# Substitutions in a nanobody against a putative phosphoglycerate mutase

The starting design is a 122-residue nanobody (VHH) that sets all three of its binding loops, the CDRs, against a putative phosphoglycerate mutase from Actinomycetes.

Target sequence: MGTLILVRHAQAEDHETSDPALSDEGRRQAALLGSRLTNSSASAILHGSRRRARQTAEVVAELLHVPLQQTTLLEDRTPFPSLERWDDYPPHRWGFLKGTPEAERDINGEALAEAWRELTARSRDSTLIAVTHAFVVGSFVSHALDAPSDAWMKLPIANTSITELQYSSGEWSAMTVNDTHHLDSL

Starting nanobody: QLQLVESGGGLVQAGGSLRLSCTASGFAYIMGWFRQGPGKEREFVASIEWFGGSIYYADSVKGRFTISRDNAKNTLYLQMNSLKSEDTAVYYCATRDGDGGRVLRPESYDYWGKGTRVTVSS

Predicted complex (target, then binder):
Amino acid sequence: MGTLILVRHAQAEDHETSDPALSDEGRRQAALLGSRLTNSSASAILHGSRRRARQTAEVVAELLHVPLQQTTLLEDRTPFPSLERWDDYPPHRWGFLKGTPEAERDINGEALAEAWRELTARSRDSTLIAVTHAFVVGSFVSHALDAPSDAWMKLPIANTSITELQYSSGEWSAMTVNDTHHLDSL
Amino acid sequence: QLQLVESGGGLVQAGGSLRLSCTASGFAYIMGWFRQGPGKEREFVASIEWFGGSIYYADSVKGRFTISRDNAKNTLYLQMNSLKSEDTAVYYCATRDGDGGRVLRPESYDYWGKGTRVTVSS
Repeated sequence: MGTLILVRHAQAEDHETSDPALSDEGRRQAALLGSRLTNSSASAILHGSRRRARQTAEVVAELLHVPLQQTTLLEDRTPFPSLERWDDYPPHRWGFLKGTPEAERDINGEALAEAWRELTARSRDSTLIAVTHAFVVGSFVSHALDAPSDAWMKLPIANTSITELQYSSGEWSAMTVNDTHHLDSL
Repeated sequence: QLQLVESGGGLVQAGGSLRLSCTASGFAYIMGWFRQGPGKEREFVASIEWFGGSIYYADSVKGRFTISRDNAKNTLYLQMNSLKSEDTAVYYCATRDGDGGRVLRPESYDYWGKGTRVTVSS
């Protein structure tokens, strides 16, 4: 049995920089997240390269005393249709897709699909915490559920939310999605 | 094209309260409020992500204004308490589809309402 705990990074500052650090509120969120995860039995915490993801992961790691590892598997990616696949998405979502920053576009979700395969191979018999981004979490839930190509757009994923995926009997199940109970005191 | 319709503006005495609403004709990932006072540039008031992600407030309104949204109705709200004469402005609802940061900047928003006037008398 394996467990993948997916976390969207805490709230970032809204600066003119391209890669802002966590805001004061974001640091409070990350501290509450870390306290909630102290009994998770995670073997490692993985994170992407963006400051907001790294800093969230660092706060959690400080409380859990487990290895921290940066990986390109958890980069800020958004599925983006190739020219012939726009009809996989309803037209009212096309404005959102066209607004996706070019650097974040994952053509037909291929990089996210590979990241899903590699992360799940690592977590089949252990518990991993993965600190990443909203649409990455949504994409991994979509893969766990064998959902349609546009399903990631329908999954609300809040800052520091916990999404728990569990492997048992040859398949993945979503045990919880977008849980923010640790933030109720804010 | 996404359409935004604000309502709830009016005349109110200092210290009073108003609640603004903005109904969107479709999905918007980030919705926000801006305002433009007499002779001033349009300035940020507050923004909120879909399903209660990041919420940002201008320093001048923190503690007095509360932004919220009802996604089932595609409606954005701004509860304005402890109003001051400096809050007198036309209030605009705005939306953007990307999570590119810079939510405080008007140029980062793709669609705008026509605004609703708030006047705070002493």

Numbering is sequential along each chain, with no antibody scheme. In CDR1, Y29 rests against target F96 and F135. In CDR2, E49 forms a salt bridge with target R8, while Y56 hydrogen-bonds to the backbone of target A12. CDR3 reaches from target G95 to the acidic loop carrying D14 and E16.

All structures here are computed, and every gain, loss or unchanged result is likewise an estimate rather than a measurement.

## Step 1: D99K

D99K makes predicted binding much stronger. The CDR3 aspartate has no stable partner, whereas lysine forms salt bridges with target D76 and E104. Matching these acids apparently outweighs the cost of a nearby positive charge, target R52. K99 becomes part of the parent sequence, on which the next substitution is made.

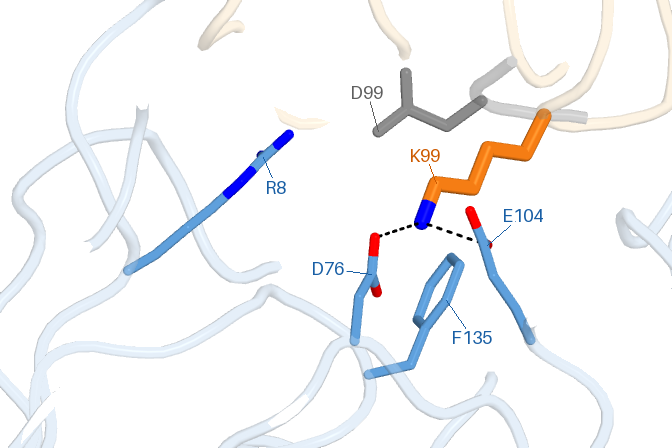
D99K near target R8, D76, E104 and F135, with the old side chain gray, the new one orange and target residues blue. Dashes in these pictures mark polar contacts in a single prediction; the text follows the consensus of the predictions, so the two can differ.

## Step 2: Y29R

With Y29R, the nanobody is less likely to bind, by the model. Arginine still touches target F96 and adds a hydrogen bond to target T100, but it leaves F135. Binder W50 and K99 also pick up contacts, yet these gains seem not to replace an aromatic ring beside the target's phenylalanines. Y29 stays.

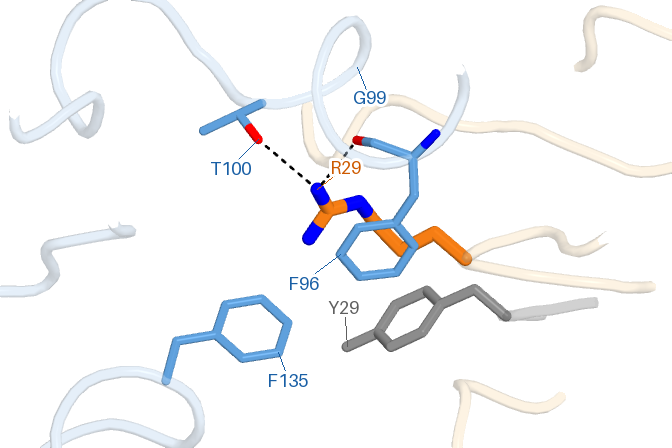
Y29R with target F96, G99, T100 and F135.

## Step 3: R102T

Predicted binding is stronger with R102T. The CDR3 arginine lies against target E16 without forming a salt bridge. Threonine preserves that contact and hydrogen-bonds to target D14 and E16, suggesting that a well-placed hydroxyl serves better here than a long, flexible cation. The parent sequence now carries D99K/R102T.

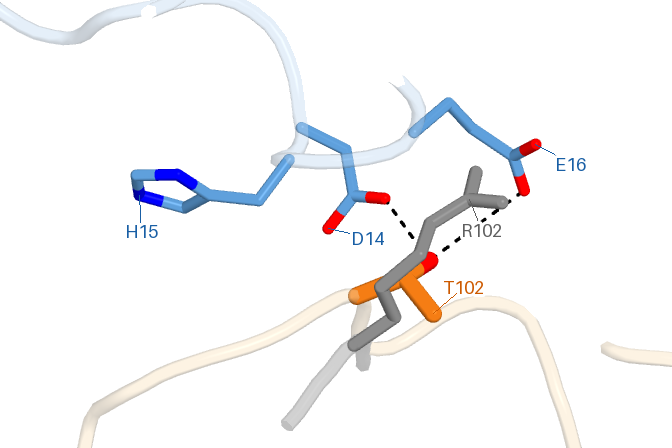
R102T beside target D14, H15 and E16.

## Step 4: F27P

F27P weakens predicted binding. The CDR1 phenylalanine only grazes target R93 and F96, and proline makes no lasting contact. So little is lost directly that proline's restriction of the loop backbone may also contribute. The parent sequence keeps F27.

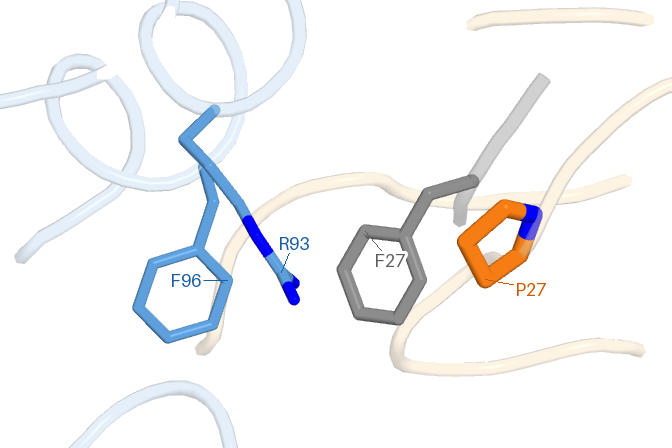
F27P with target R93 and F96.

## Step 5: Y29N

The model finds Y29N far less likely to bind. Asparagine remains against target F96 but loses F135. Binder F51 shifts from target P156 toward F135, M153 and the I157 backbone, without rescuing the result. As with arginine, a polar replacement seems poorly suited to this aromatic patch, and it is dropped.

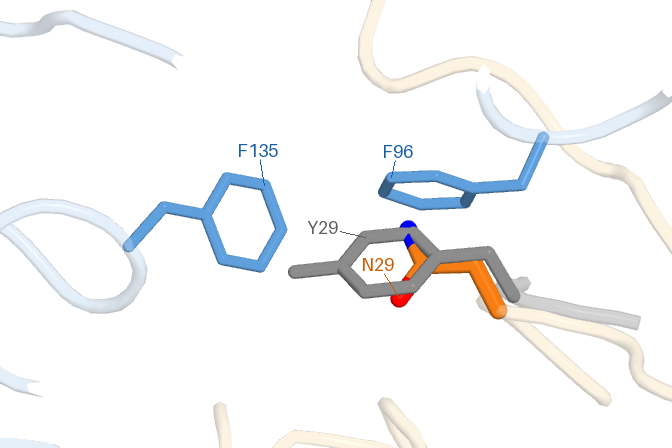
Y29N next to target F96 and F135.

## Step 6: S54N

S54N leaves predicted binding essentially unchanged. This CDR2 position trades contact with target Q11 for a backbone hydrogen bond to target N159, while binder F51 gains contact with target I157. The changes may roughly cancel, and the parent sequence retains serine.

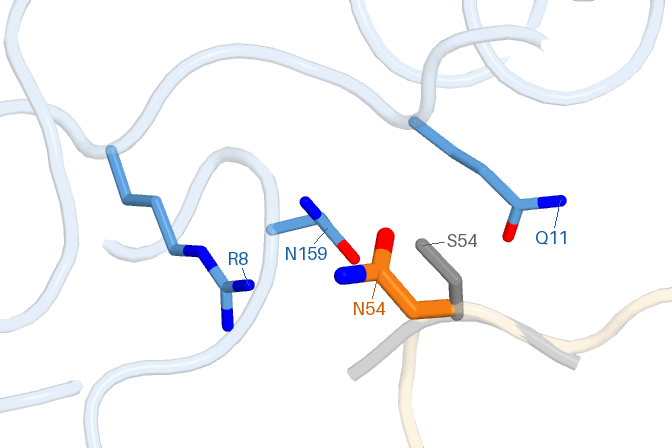
S54N among target R8, Q11 and N159.

## Step 7: G53W

Predicted binding weakens with G53W. Glycine sits at the fringe of target R8 and N159, while tryptophan leans on target A158. Binder W50 and Y56 gain contacts, but S54 and I55 lose theirs with target Q11, including a backbone hydrogen bond. The bulky ring probably displaces CDR2, and G53 is kept.

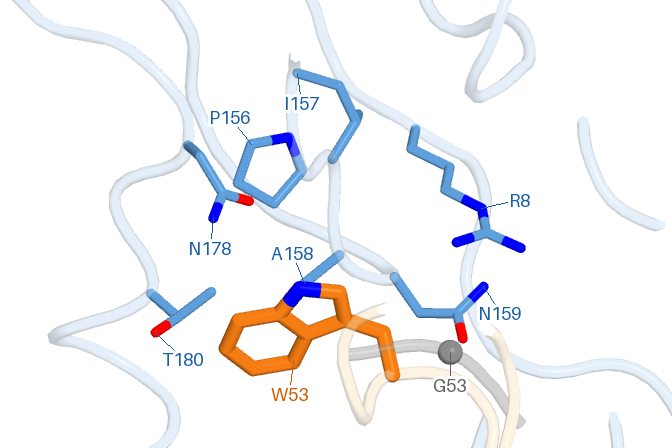
G53W with nearby target residues, including R8, A158 and N159.

## Step 8: G100L

G100L is less likely to bind, according to the model. Leucine turns a glancing contact with target P101 into a fuller one, so the contacts do not explain the decline. CDR3 may need glycine's backbone freedom next to K99. The substitution is not carried forward.

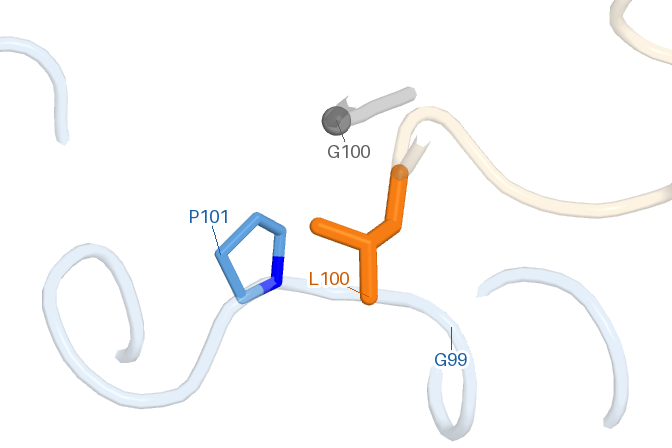
G100L beside target G99 and P101.

## Step 9: E49D

E49D makes predicted binding much weaker. Glutamate forms a salt bridge with R8 on a target strand, but aspartate, shorter by one methylene, hardly reaches that arginine. Since the charge is the same, side-chain length is the likely cause. E49 remains.

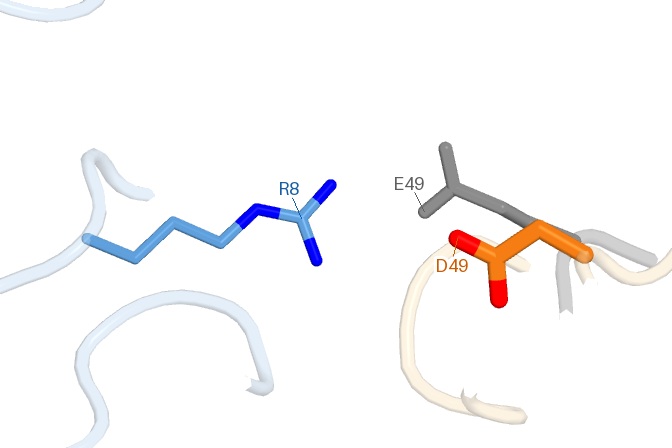
E49D and target R8.

## Step 10: G52Y

By the model, G52Y lowers the likelihood of binding. The CDR2 glycine makes a main-chain hydrogen bond with the backbone of target N159. Tyrosine gives this up for contact with target A158, probably because its bulk hinders the close approach of the chains. The parent sequence keeps glycine.

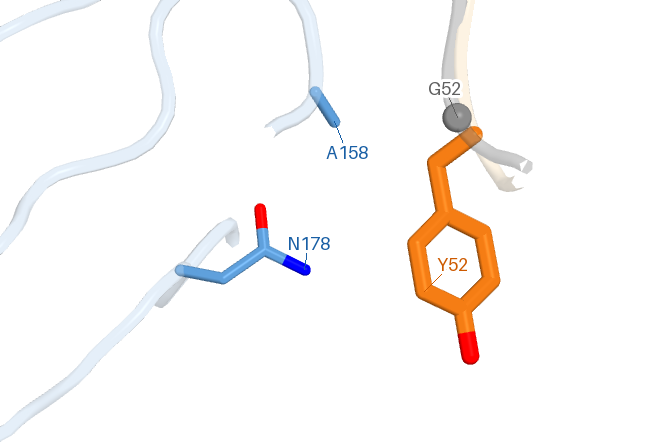
G52Y near target A158 and N178.

## Step 11: D97E

D97E strengthens predicted binding. Both acids sit against G95 in a target helix, so the contacts offer no clear explanation. The longer side chain might fit that surface better or place its charge more comfortably. The parent sequence becomes D97E/D99K/R102T.

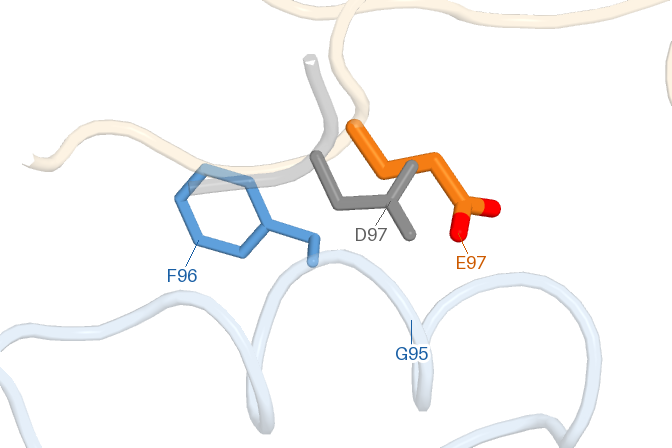
D97E alongside target G95 and F96.

## Step 12: S54K

With S54K, predicted binding falls sharply. In this parent sequence, serine contacts target Q11 and has a backbone hydrogen bond to target N159, whereas lysine only brushes the area. Binder G52 and I55 also lose backbone hydrogen bonds, and Y56 parts from target E13. The long, charged side chain appears to unseat CDR2 where the smaller asparagine is tolerated. S54 stays.

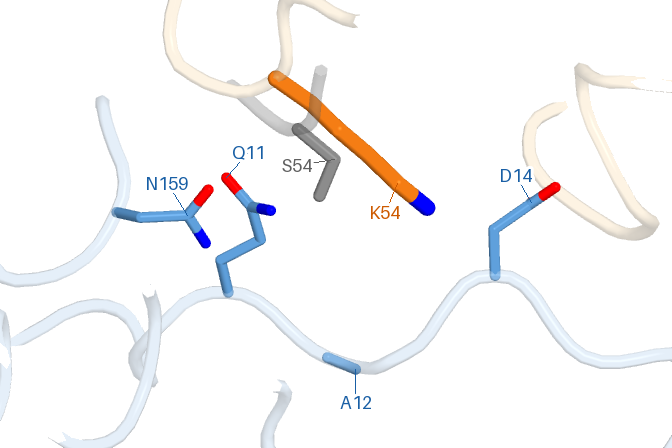
S54K with target Q11, A12, D14 and N159.

## Step 13: E97S

E97S leaves the nanobody less likely to bind, by the model. Serine still touches target G95, but binder K99 loses contact with target F135. Glutamate now outperforms both shorter residues, which suggests that its length helps position this part of CDR3. E97 is retained.

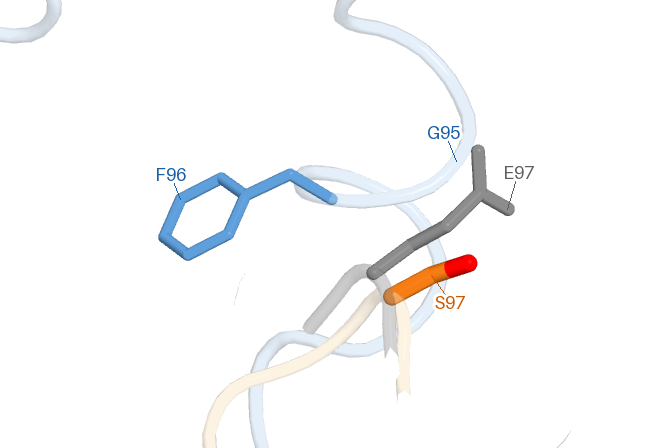
E97S near target G95 and F96.

## Step 14: Y29W

Predicted binding is weaker with Y29W. Tryptophan keeps the contacts with target F96 and F135, but binder G52 loses its backbone bond to target N159, even as binder S54, Y56 and V103 gain contacts. Aromatic character alone seems insufficient, perhaps because the larger ring changes how the nanobody sits. Tyrosine remains.

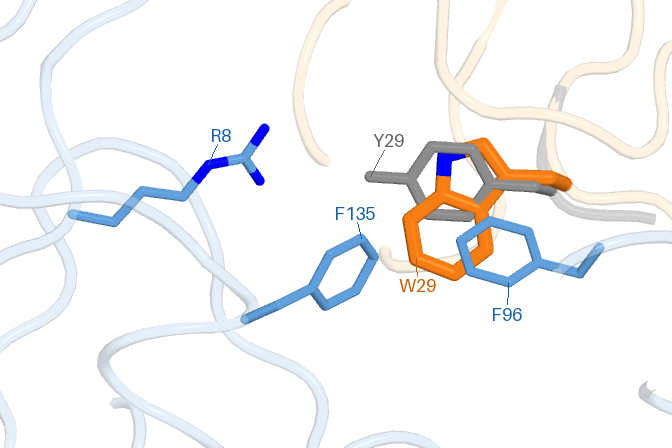
Y29W among target R8, F96 and F135.

## Step 15: Y56L

Y56L is much less likely to bind in the model. Tyrosine, at the end of CDR2, hydrogen-bonds to the target A12 backbone and lies along E13 and D14. Leucine keeps only the D14 contact, and binder G52, S54 and T102 lose interactions too. Both ring and hydroxyl probably matter, though this substitution cannot separate them. Y56 is kept.

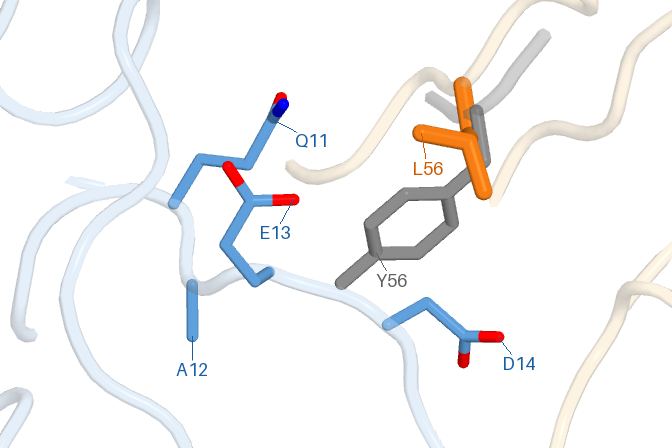
Y56L along target Q11, A12, E13 and D14.

## Step 16: L104R

L104R gives weaker predicted binding. The CDR3 leucine lies across target D14 and E16. Arginine forms a salt bridge with D14 but leaves E16, and binder K99 loses contact with target F135. Leucine's fit seems worth more than the added charge pair, and the parent sequence is unchanged.

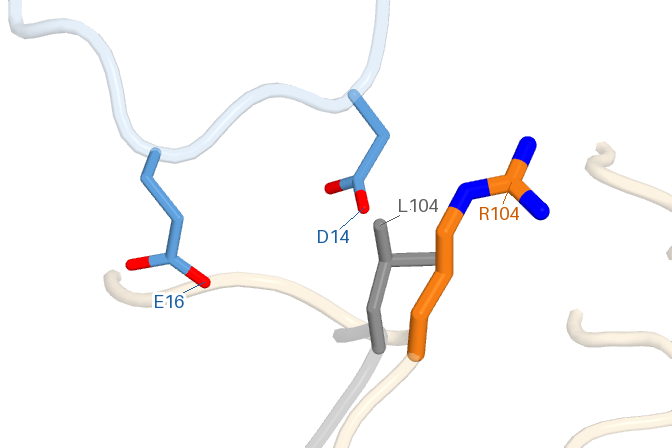
L104R beside target D14 and E16.

## Step 17: L104N

The model makes L104N less likely to bind. A backbone hydrogen bond to target D14 replaces leucine's contact with D14 and E16. Meanwhile, binder T102 loses its hydrogen bond to D14, and G52 its bond to target N159. Together with the arginine result, this points to a preference for nonpolar bulk, and L104 stays.

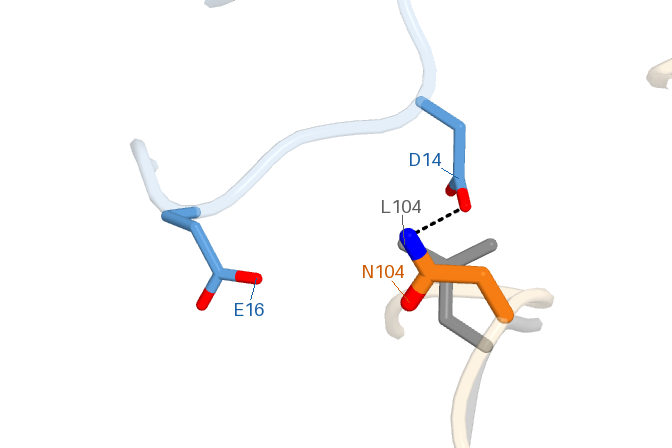
L104N with target D14 and E16.

## The final design

The best design is D97E/D99K/R102T. Its predicted binding is much stronger than that of the start, and its interface is modelled with confidence.

Final nanobody: QLQLVESGGGLVQAGGSLRLSCTASGFAYIMGWFRQGPGKEREFVASIEWFGGSIYYADSVKGRFTISRDNAKNTLYLQMNSLKSEDTAVYYCATREGKGGTVLRPESYDYWGKGTRVTVSS

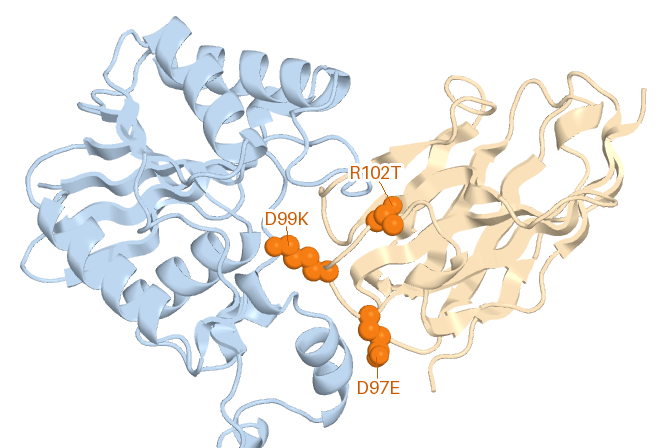
The final complex, with the target pale blue, the binder pale orange and the D97E/D99K/R102T side chains as orange spheres.

## What this target wants from a binder

The predictions favor charges that reach specific partners: lysine at binder position 99 for target D76 and E104, and glutamate at 49 for target R8. Glutamate is also preferred at 97, for less clear reasons. Tyrosine is favored at 29, against target F96 and F135, and at 56, along target A12 to D14. Beside target D14 and E16, binder T102 and L104 each do better than arginine, so an acidic surface does not automatically call for a positive residue.

In CDR2, the model favors glycine at 52 and 53 and a small, neutral polar residue at 54, probably to keep the backbone close to target Q11 and N159. It argues against bulky replacements there or at 100, proline at 27, and a shorter acid at 49. A new contact often fails to improve predicted binding when it costs existing backbone hydrogen bonds.